User: How does this minibinder sit on its target, a gamma-glutamylcyclotransferase from Bacteroidota?

Target: MKQDQHHLFVYGSLRKGFHHAVHQYISKYFSFVCNGKIKGTLSDMGEYPAATPCEEEHYIIGELYVINNEDEFNWAIEQLDEYEGLFPEEDEGEKVLFQREMTTVFADTGDIKHAWVYWYNGDISGRPVIASGDVMQYIREKYKQST

Starting binder: DTEEEEFDELIEFLRREIPDDAPRELLEELIDLVAAYRKGKISDEEFREDLRKIIRKLYRYIRRNFKDRGERRDVVAKLLILMVWVIAFVARRR

The two are predicted to dock like this:
């Protein structure tokens, strides 16, 4: 747990292939470790996917990264926190959009790892569930249907 | 090919990606900072520190001026792209 303070698991907007330019930022500060999954429910919010914790056997597919230089972690993660909406405008009564919490990562290698994950802090009522847990598969399937 | 062409591309990128009604002072601060660093007037540490200050000012501007969370994320994504460009430009300065 303590040695994993500089690991980041990405499953949605920050994932390779979802938003090319945003992922270039990830690549500047972080190095890919492995593919893996976490327990959670993945929902389609329209413009972005949203992970929420669950006790059921639902899994979200994603990528595990580690910071290149530990001295840069606080700055690097601050930018991602801003992107994910952890800093709302307080005088307008806004709530945090995503929260960052540590969770267990089940690596594709079979190892158990721990990493920071952005968990959605809003209402998912009525939103489509991404049953596969894999946003990239989901996007490919939606694109084929809209051609 | 040259640092001058790369600098011009960065300035054009900044002018295109920052909305017309954004505070011109913040854009000018960023341009002046990059120019000062390119000319060797400030250290790497000073550049990083001052860049972070300007970026945080832009974040505050964005939070106050873009009320839609989706639009805000799009603008912040452009700022992430900007930092990739600035960092790459600084790394190839020599």
């Amino acid at each position: 747990m303590k040695q994993d303070q500089h690991h980041l698991f990405v499953y949605g907007s920050l994932r390779k292939g979802f938003h090319h330019a945003v992922h270039q930022y990830i690549s500047k500060y972080f190095s890919f470790v492995c593919n893996g999954k976490i327990k959670g429910t993945l929902s389609d919010m329209g413009e972005y996917p949203a992970a929420t914790p669950c006790e059921e056997e639902h899994y979200i597919i994603g990528e595990l990264y580690v910071i290149n230089n530990e001295d840069e972690f606080n700055w690097a993660i601050e930018q991602l926190d801003e992107y994910e909406g952890l800093f709302p405008e307080e005088d307008e009564g806004e709530k945090v959009l995503f929260q960052r919490e540590m969770t267990t990562v089940f690596a594709d290698t079979g190892d158990i790892k721990h990493a920071w994950v952005y968990w959605y802090n809003g209402d998912i009522s009525g939103r489509p569930v991404i049953a596969s847990g894999d946003v990239m598969q989901y996007i490919r399937e939606k694109y084929k249907q809209s051609t | 090919d040259t640092e001058e062409e790369e600098f011009d591309e960065l300035i054009e990128f900044l002018r295109r990606e920052i909305p017309d009604d954004a505070p011109r002072e913040l854009l000018e601060e960023l341009i002046d900072l990059v120019a000062a660093y390119r000319k060797g007037k400030i250290s790497d540490e000073e550049f990083r520190e001052d860049l972070r200050k300007i970026i945080r000012k832009l974040y505050r501007y964005i939070r106050r001026n873009f009320k839609d969370r989706g639009e805000r994320r799009d603008v912040v994504a452009k700022l992430l792209i900007l930092m990739v460009w600035v960092i790459a430009f600084v790394a190839r300065r020599r």

Model: It binds, as modelled, through its third and fourth helices. The third covers target Trp75, Gln79 and Glu82. The fourth offers arginines to target Glu84 and Glu94, then nonpolar side chains to target Tyr83, Tyr25 and Tyr29. Every structure and outcome here comes from prediction, with no binding measured.

User: What happens on swapping the binder's tyrosine 59 to leucine and valine 76 to methionine?

Model: The design badly underperforms the starting baseline in silico. Leu59, in the third helix, cannot make tyrosine's hydrogen bond to target Gln79. Met76, in the fourth, keeps target Tyr83 but loses Glu82, and the binder shifts.

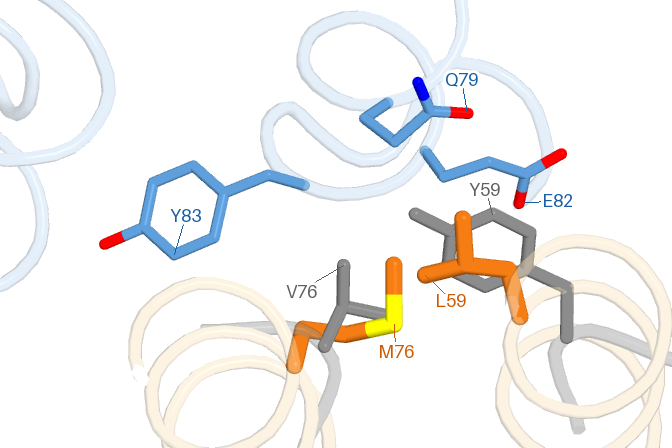
Tyrosine 59 to leucine and valine 76 to methionine near target Gln79, Glu82 and Tyr83, with old side chains gray, new ones orange and target residues blue. Each close-up shows one of several predicted models, with close polar atoms joined by dashes; a bond that most other predictions lack is treated as absent in the text.

User: What about glycine 70 to phenylalanine, methionine 83 to isoleucine and alanine 88 to aspartate?

Model: These fourth-helix swaps are predicted to be helpful, and become the baseline. Where glycine offered almost nothing, Phe70 rests against target Glu47 and Tyr48. Ile83 keeps target Trp75 and adds Gln79, while Asp88 forms a new salt bridge with target Lys28. Any of these could contribute.

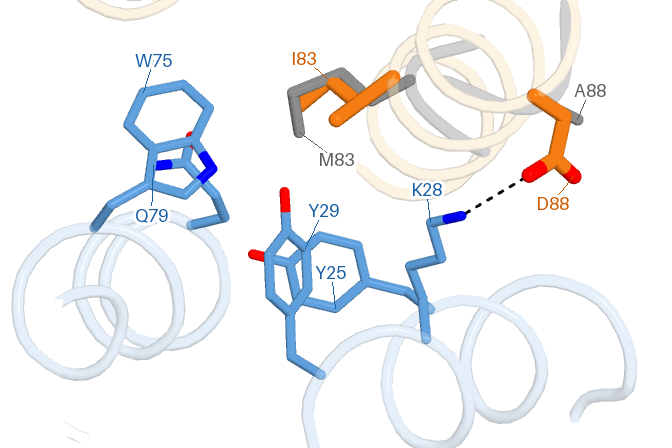
Methionine 83 to isoleucine and alanine 88 to aspartate beside target Lys28, Trp75 and Gln79.

User: Phenylalanine 70 to histidine, arginine 73 to lysine and leucine 80 to lysine?

Model: Together they are predicted to be very harmful, with no reliable placement of the binder. Leu80 nestles among target Tyr25, Gln79 and Tyr83, where burying a charge could be costly, though the three effects cannot be separated.

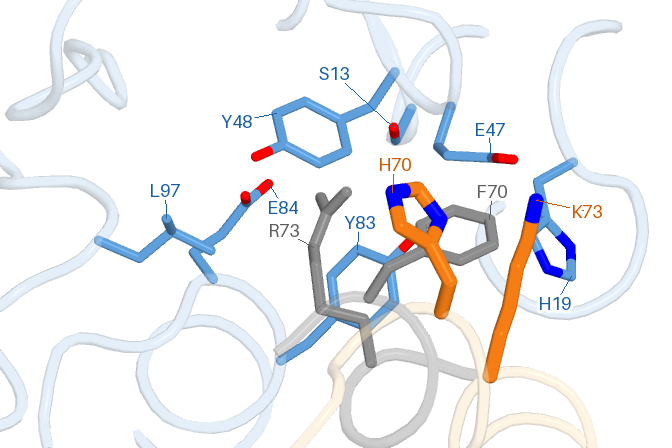
Arginine 73 to lysine and phenylalanine 70 to histidine, overlaid on the baseline pose near target Tyr48, Tyr83 and Glu84.

User: How about arginine 73 to tyrosine with isoleucine 83 to arginine?

Model: This design falls far below the baseline in silico, and its position is uncertain. Tyrosine lacks the charge that pairs Arg73 with target Glu84, and Arg83 replaces a nonpolar contact against target Trp75. Either might be responsible.

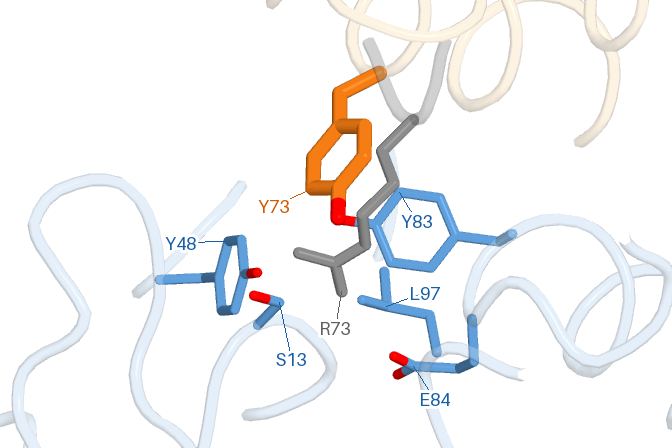
Arginine 73 to tyrosine, superimposed on the baseline pose beside target Tyr48, Tyr83 and Glu84.

User: And phenylalanine 70 to glutamine, alanine 77 to proline and isoleucine 81 to methionine?

Model: The prediction is of considerable harm. Gln70 loses target Tyr48, while Met81 still meets target Ala21. Pro77 adds target His19 and Val22 to alanine's Tyr83 contact, but proline lacks the backbone hydrogen a helix needs and may strain it.

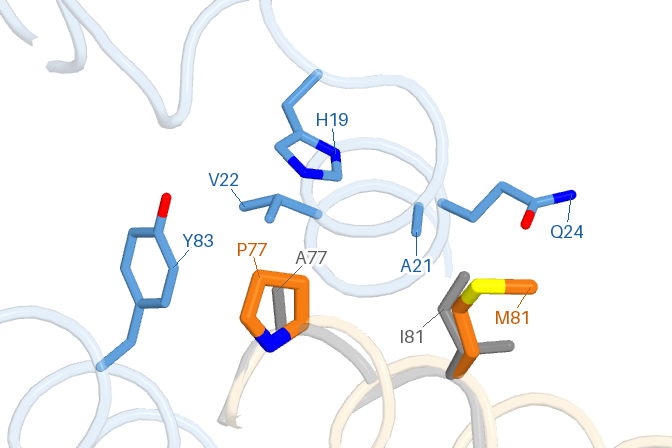
Alanine 77 to proline and isoleucine 81 to methionine near target His19, Ala21, Val22 and Tyr83.

User: What of isoleucine 55 to alanine, leucine 80 to isoleucine and isoleucine 81 to histidine?

Model: It underperforms by a wide margin in silico. Ala55 and His81 retain target Trp75 and Ala21 respectively, but Ile80 loses target Tyr83. Branching nearer the backbone may deny it leucine's reach.

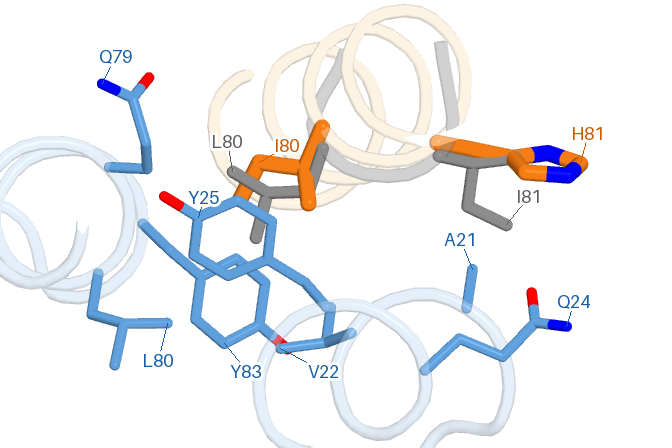
Leucine 80 to isoleucine and isoleucine 81 to histidine among target Ala21, Tyr25, Gln79 and Tyr83.

User: Suppose arginine 63 goes to glutamine, arginine 69 to lysine and isoleucine 81 to leucine?

Model: That is predicted to be strongly harmful. Neutral Gln63 gives up salt bridges to target Glu82 and Glu89. Lys69 pairs with target Glu94 but drops the backbone hydrogen bonds to target Gly85 and Lys95, which arginine's forked tip may span better. Leu81 keeps target Ala21.

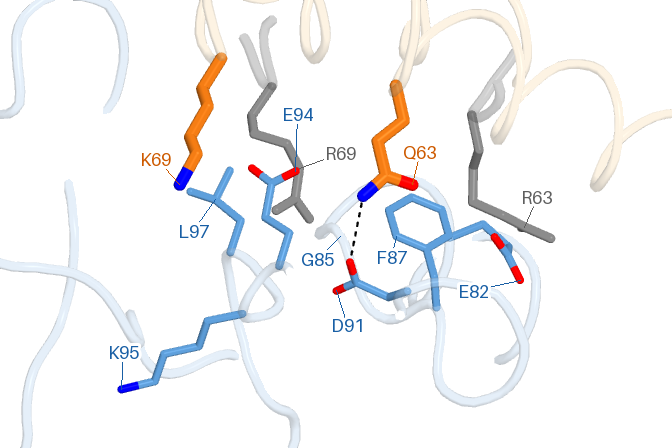
Arginine 69 to lysine and arginine 63 to glutamine near target Glu82, Gly85, Glu94 and Lys95.

User: Alanine 77 to isoleucine, leucine 80 to valine and isoleucine 87 to tyrosine?

Model: In silico, this design underperforms severely. Ile77 gains target His19 and Val22, but the shorter Val80 loses target Gln79 and Tyr83, and Tyr87 trades target Lys28 for Trp75. Bulk added elsewhere seems not to replace leucine's fit.

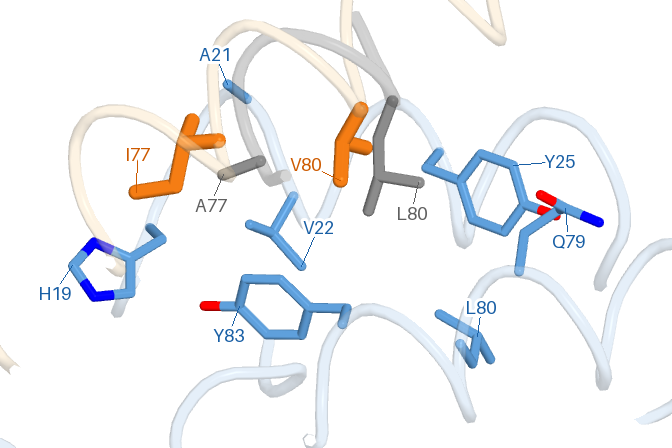
Leucine 80 to valine and alanine 77 to isoleucine beside target Val22, Tyr25, Gln79 and Tyr83.

User: What comes of arginine 52 to lysine, alanine 77 to glycine and leucine 80 to aspartate?

Model: These swaps are predicted to be very harmful. Lys52 stays on target Trp75 but loses the salt bridge to Glu78. Gly77 only grazes target Tyr83, and Asp80 retains just target Tyr25. Flexible glycine and a charge among aromatic rings are both plausible liabilities.

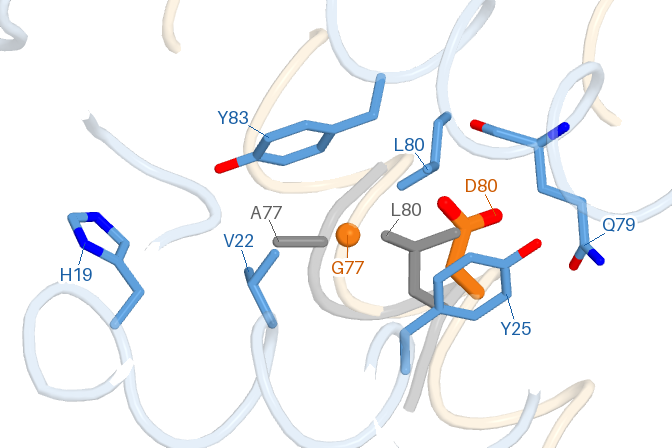
Leucine 80 to aspartate and alanine 77 to glycine near target Tyr25, Gln79 and Tyr83.

User: And arginine 48 to methionine with arginine 73 to lysine?

Model: This design outperforms the baseline in silico and replaces it. In the third helix, Met48 settles against target Trp75, where arginine had no lasting contact. Lys73 preserves the salt bridge to target Glu84 and the contacts with Tyr48 and Tyr83, and adds Leu97. Lysine here is therefore unlikely to explain the earlier three-swap setback alone.

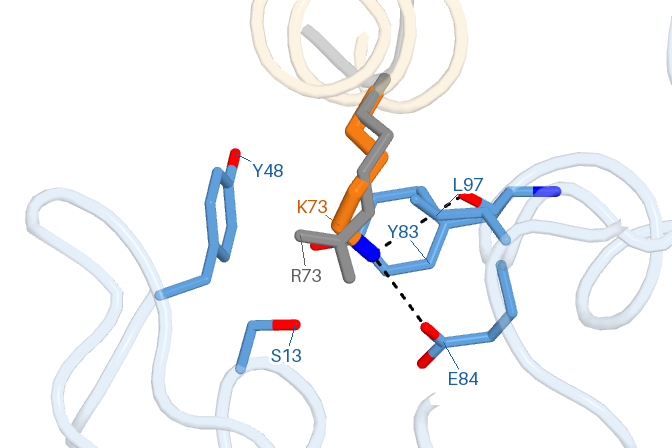
Arginine 73 to lysine among target Tyr48, Tyr83, Glu84 and Leu97.

User: How about leucine 51 to valine, arginine 52 to tyrosine and isoleucine 87 to leucine?

Model: The set is predicted to be helpful, giving a new baseline. Tyr52 puts a ring in arginine's place against target Trp75, and Leu87 reaches target Tyr29 as well as Lys28. Val51 and Met48 come off that tryptophan while binder Arg56 returns to it, so the gain may reflect better overall seating.

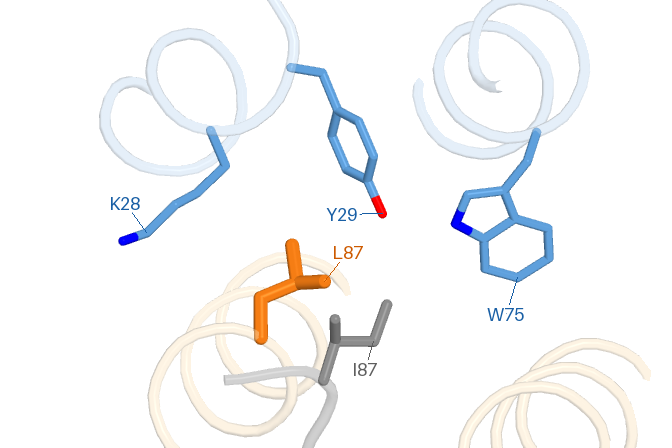
Isoleucine 87 to leucine beside target Lys28, Tyr29 and Trp75.

User: Arginine 63 to asparagine, arginine 72 to tyrosine and lysine 73 to leucine?

Model: Heavy harm is predicted. The swaps remove salt bridges to target Glu82, Glu94 and Glu84 respectively, and the binder moves. Other binder residues pick up two of those glutamates, apparently without compensating.

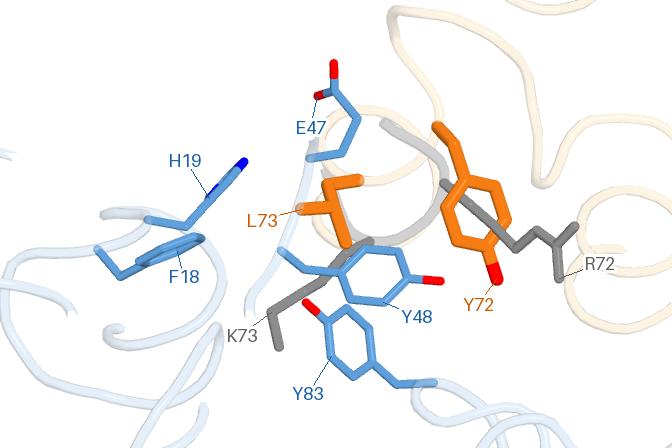
Lysine 73 to leucine and arginine 72 to tyrosine near target Tyr48 and Tyr83, with the baseline binder overlaid on this design's pose.

User: What about tyrosine 59 to phenylalanine and phenylalanine 70 to asparagine?

Model: The pair underperforms in silico. Phe59 still lies against target Gln79 and Glu82 but has no hydroxyl for the hydrogen bond. Asn70 touches target Glu47 instead of Tyr48 and Tyr120. Either loss could matter.

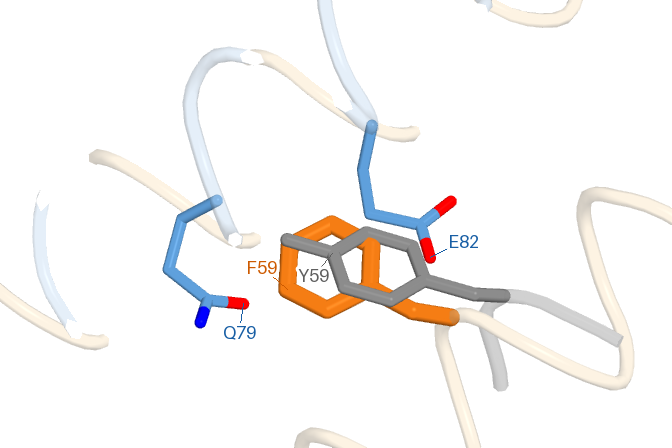
Tyrosine 59 to phenylalanine beside target Gln79 and Glu82.

User: And arginine 63 to isoleucine with arginine 72 to lysine?

Model: They are predicted to be highly harmful. Ile63 touches target Glu89 but forfeits the salt bridge to Glu82 and the hydrogen bond to Phe87's backbone. Lys72 hardly reaches target Glu94, suggesting that length matters there as well as charge.

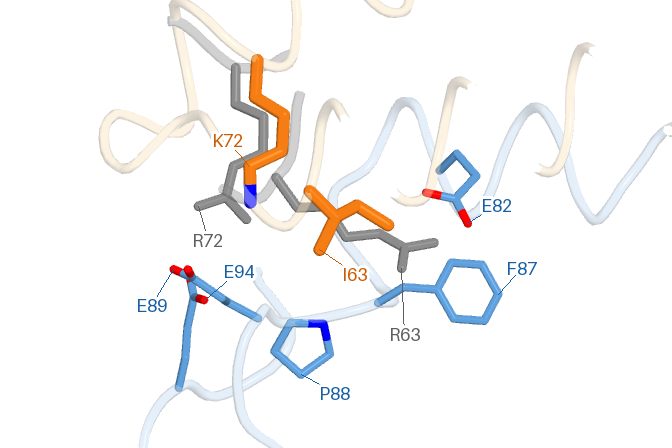
Arginine 63 to isoleucine and arginine 72 to lysine near target Glu82, Phe87, Glu89 and Glu94.

User: Tyrosine 52 to isoleucine, arginine 63 to glutamate and arginine 72 to phenylalanine?

Model: This design underperforms drastically in silico, with no dependable pose. Glu63 would probably repel target Glu82, Phe72 cannot form a salt bridge with target Glu94, and Ile52 removes the ring beside target Trp75.

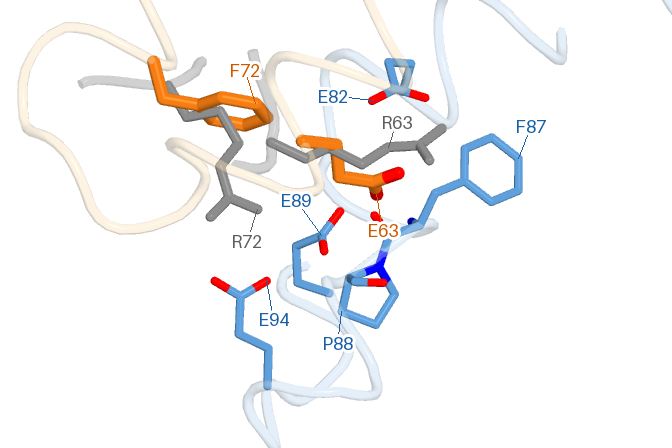
Arginine 63 to glutamate and arginine 72 to phenylalanine, placed on the baseline pose near target Glu82, Glu89 and Glu94.

User: Which design comes out best?

Model: The baseline carrying Met48, Val51, Tyr52, Phe70, Lys73, Ile83, Leu87 and Asp88. It far outperforms the start in silico, with a confidently modelled interface.

Final binder: DTEEEEFDELIEFLRREIPDDAPRELLEELIDLVAAYRKGKISDEEFMEDVYKIIRKLYRYIRRNFKDRFERKDVVAKLLILIVWVLDFVARRR

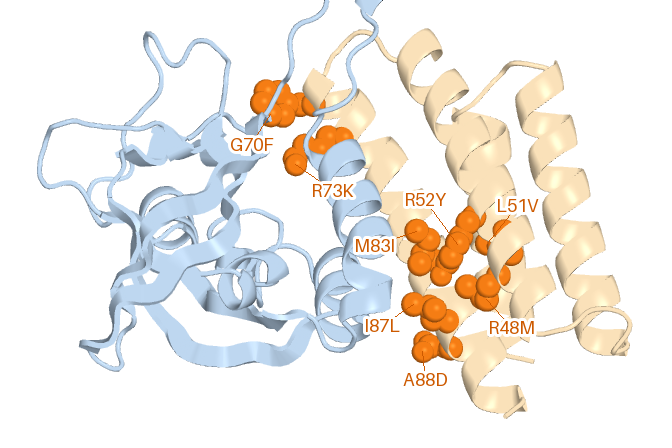
The whole final complex, with the target pale blue, the binder pale orange and side chains differing from the start as orange spheres.

User: So what does this target want from a binder?

Model: The predictions favor positive charge along its acidic stretch: binder Arg63 for target Glu82, Arg72 for Glu94, and lysine or arginine at 73 for Glu84, with Arg69 hydrogen bonding to the target's loop backbone.

They also favor close packing on its aromatic residues: binder Leu80 between target Tyr25 and Tyr83, flanked by Val76, Ala77, Ile83 and Val84, with Tyr52 on Trp75, Phe70 on Tyr48 and Leu87 on Tyr29. Binder Tyr59 supplies a hydroxyl for target Gln79, and Asp88 a negative charge for target Lys28.

Since swaps come in groups, individual preferences remain inferences. Still, the predictions argue against replacing Tyr59, Arg63, Arg72 or Leu80, putting charge at 80 or 83, or placing proline or glycine at 77.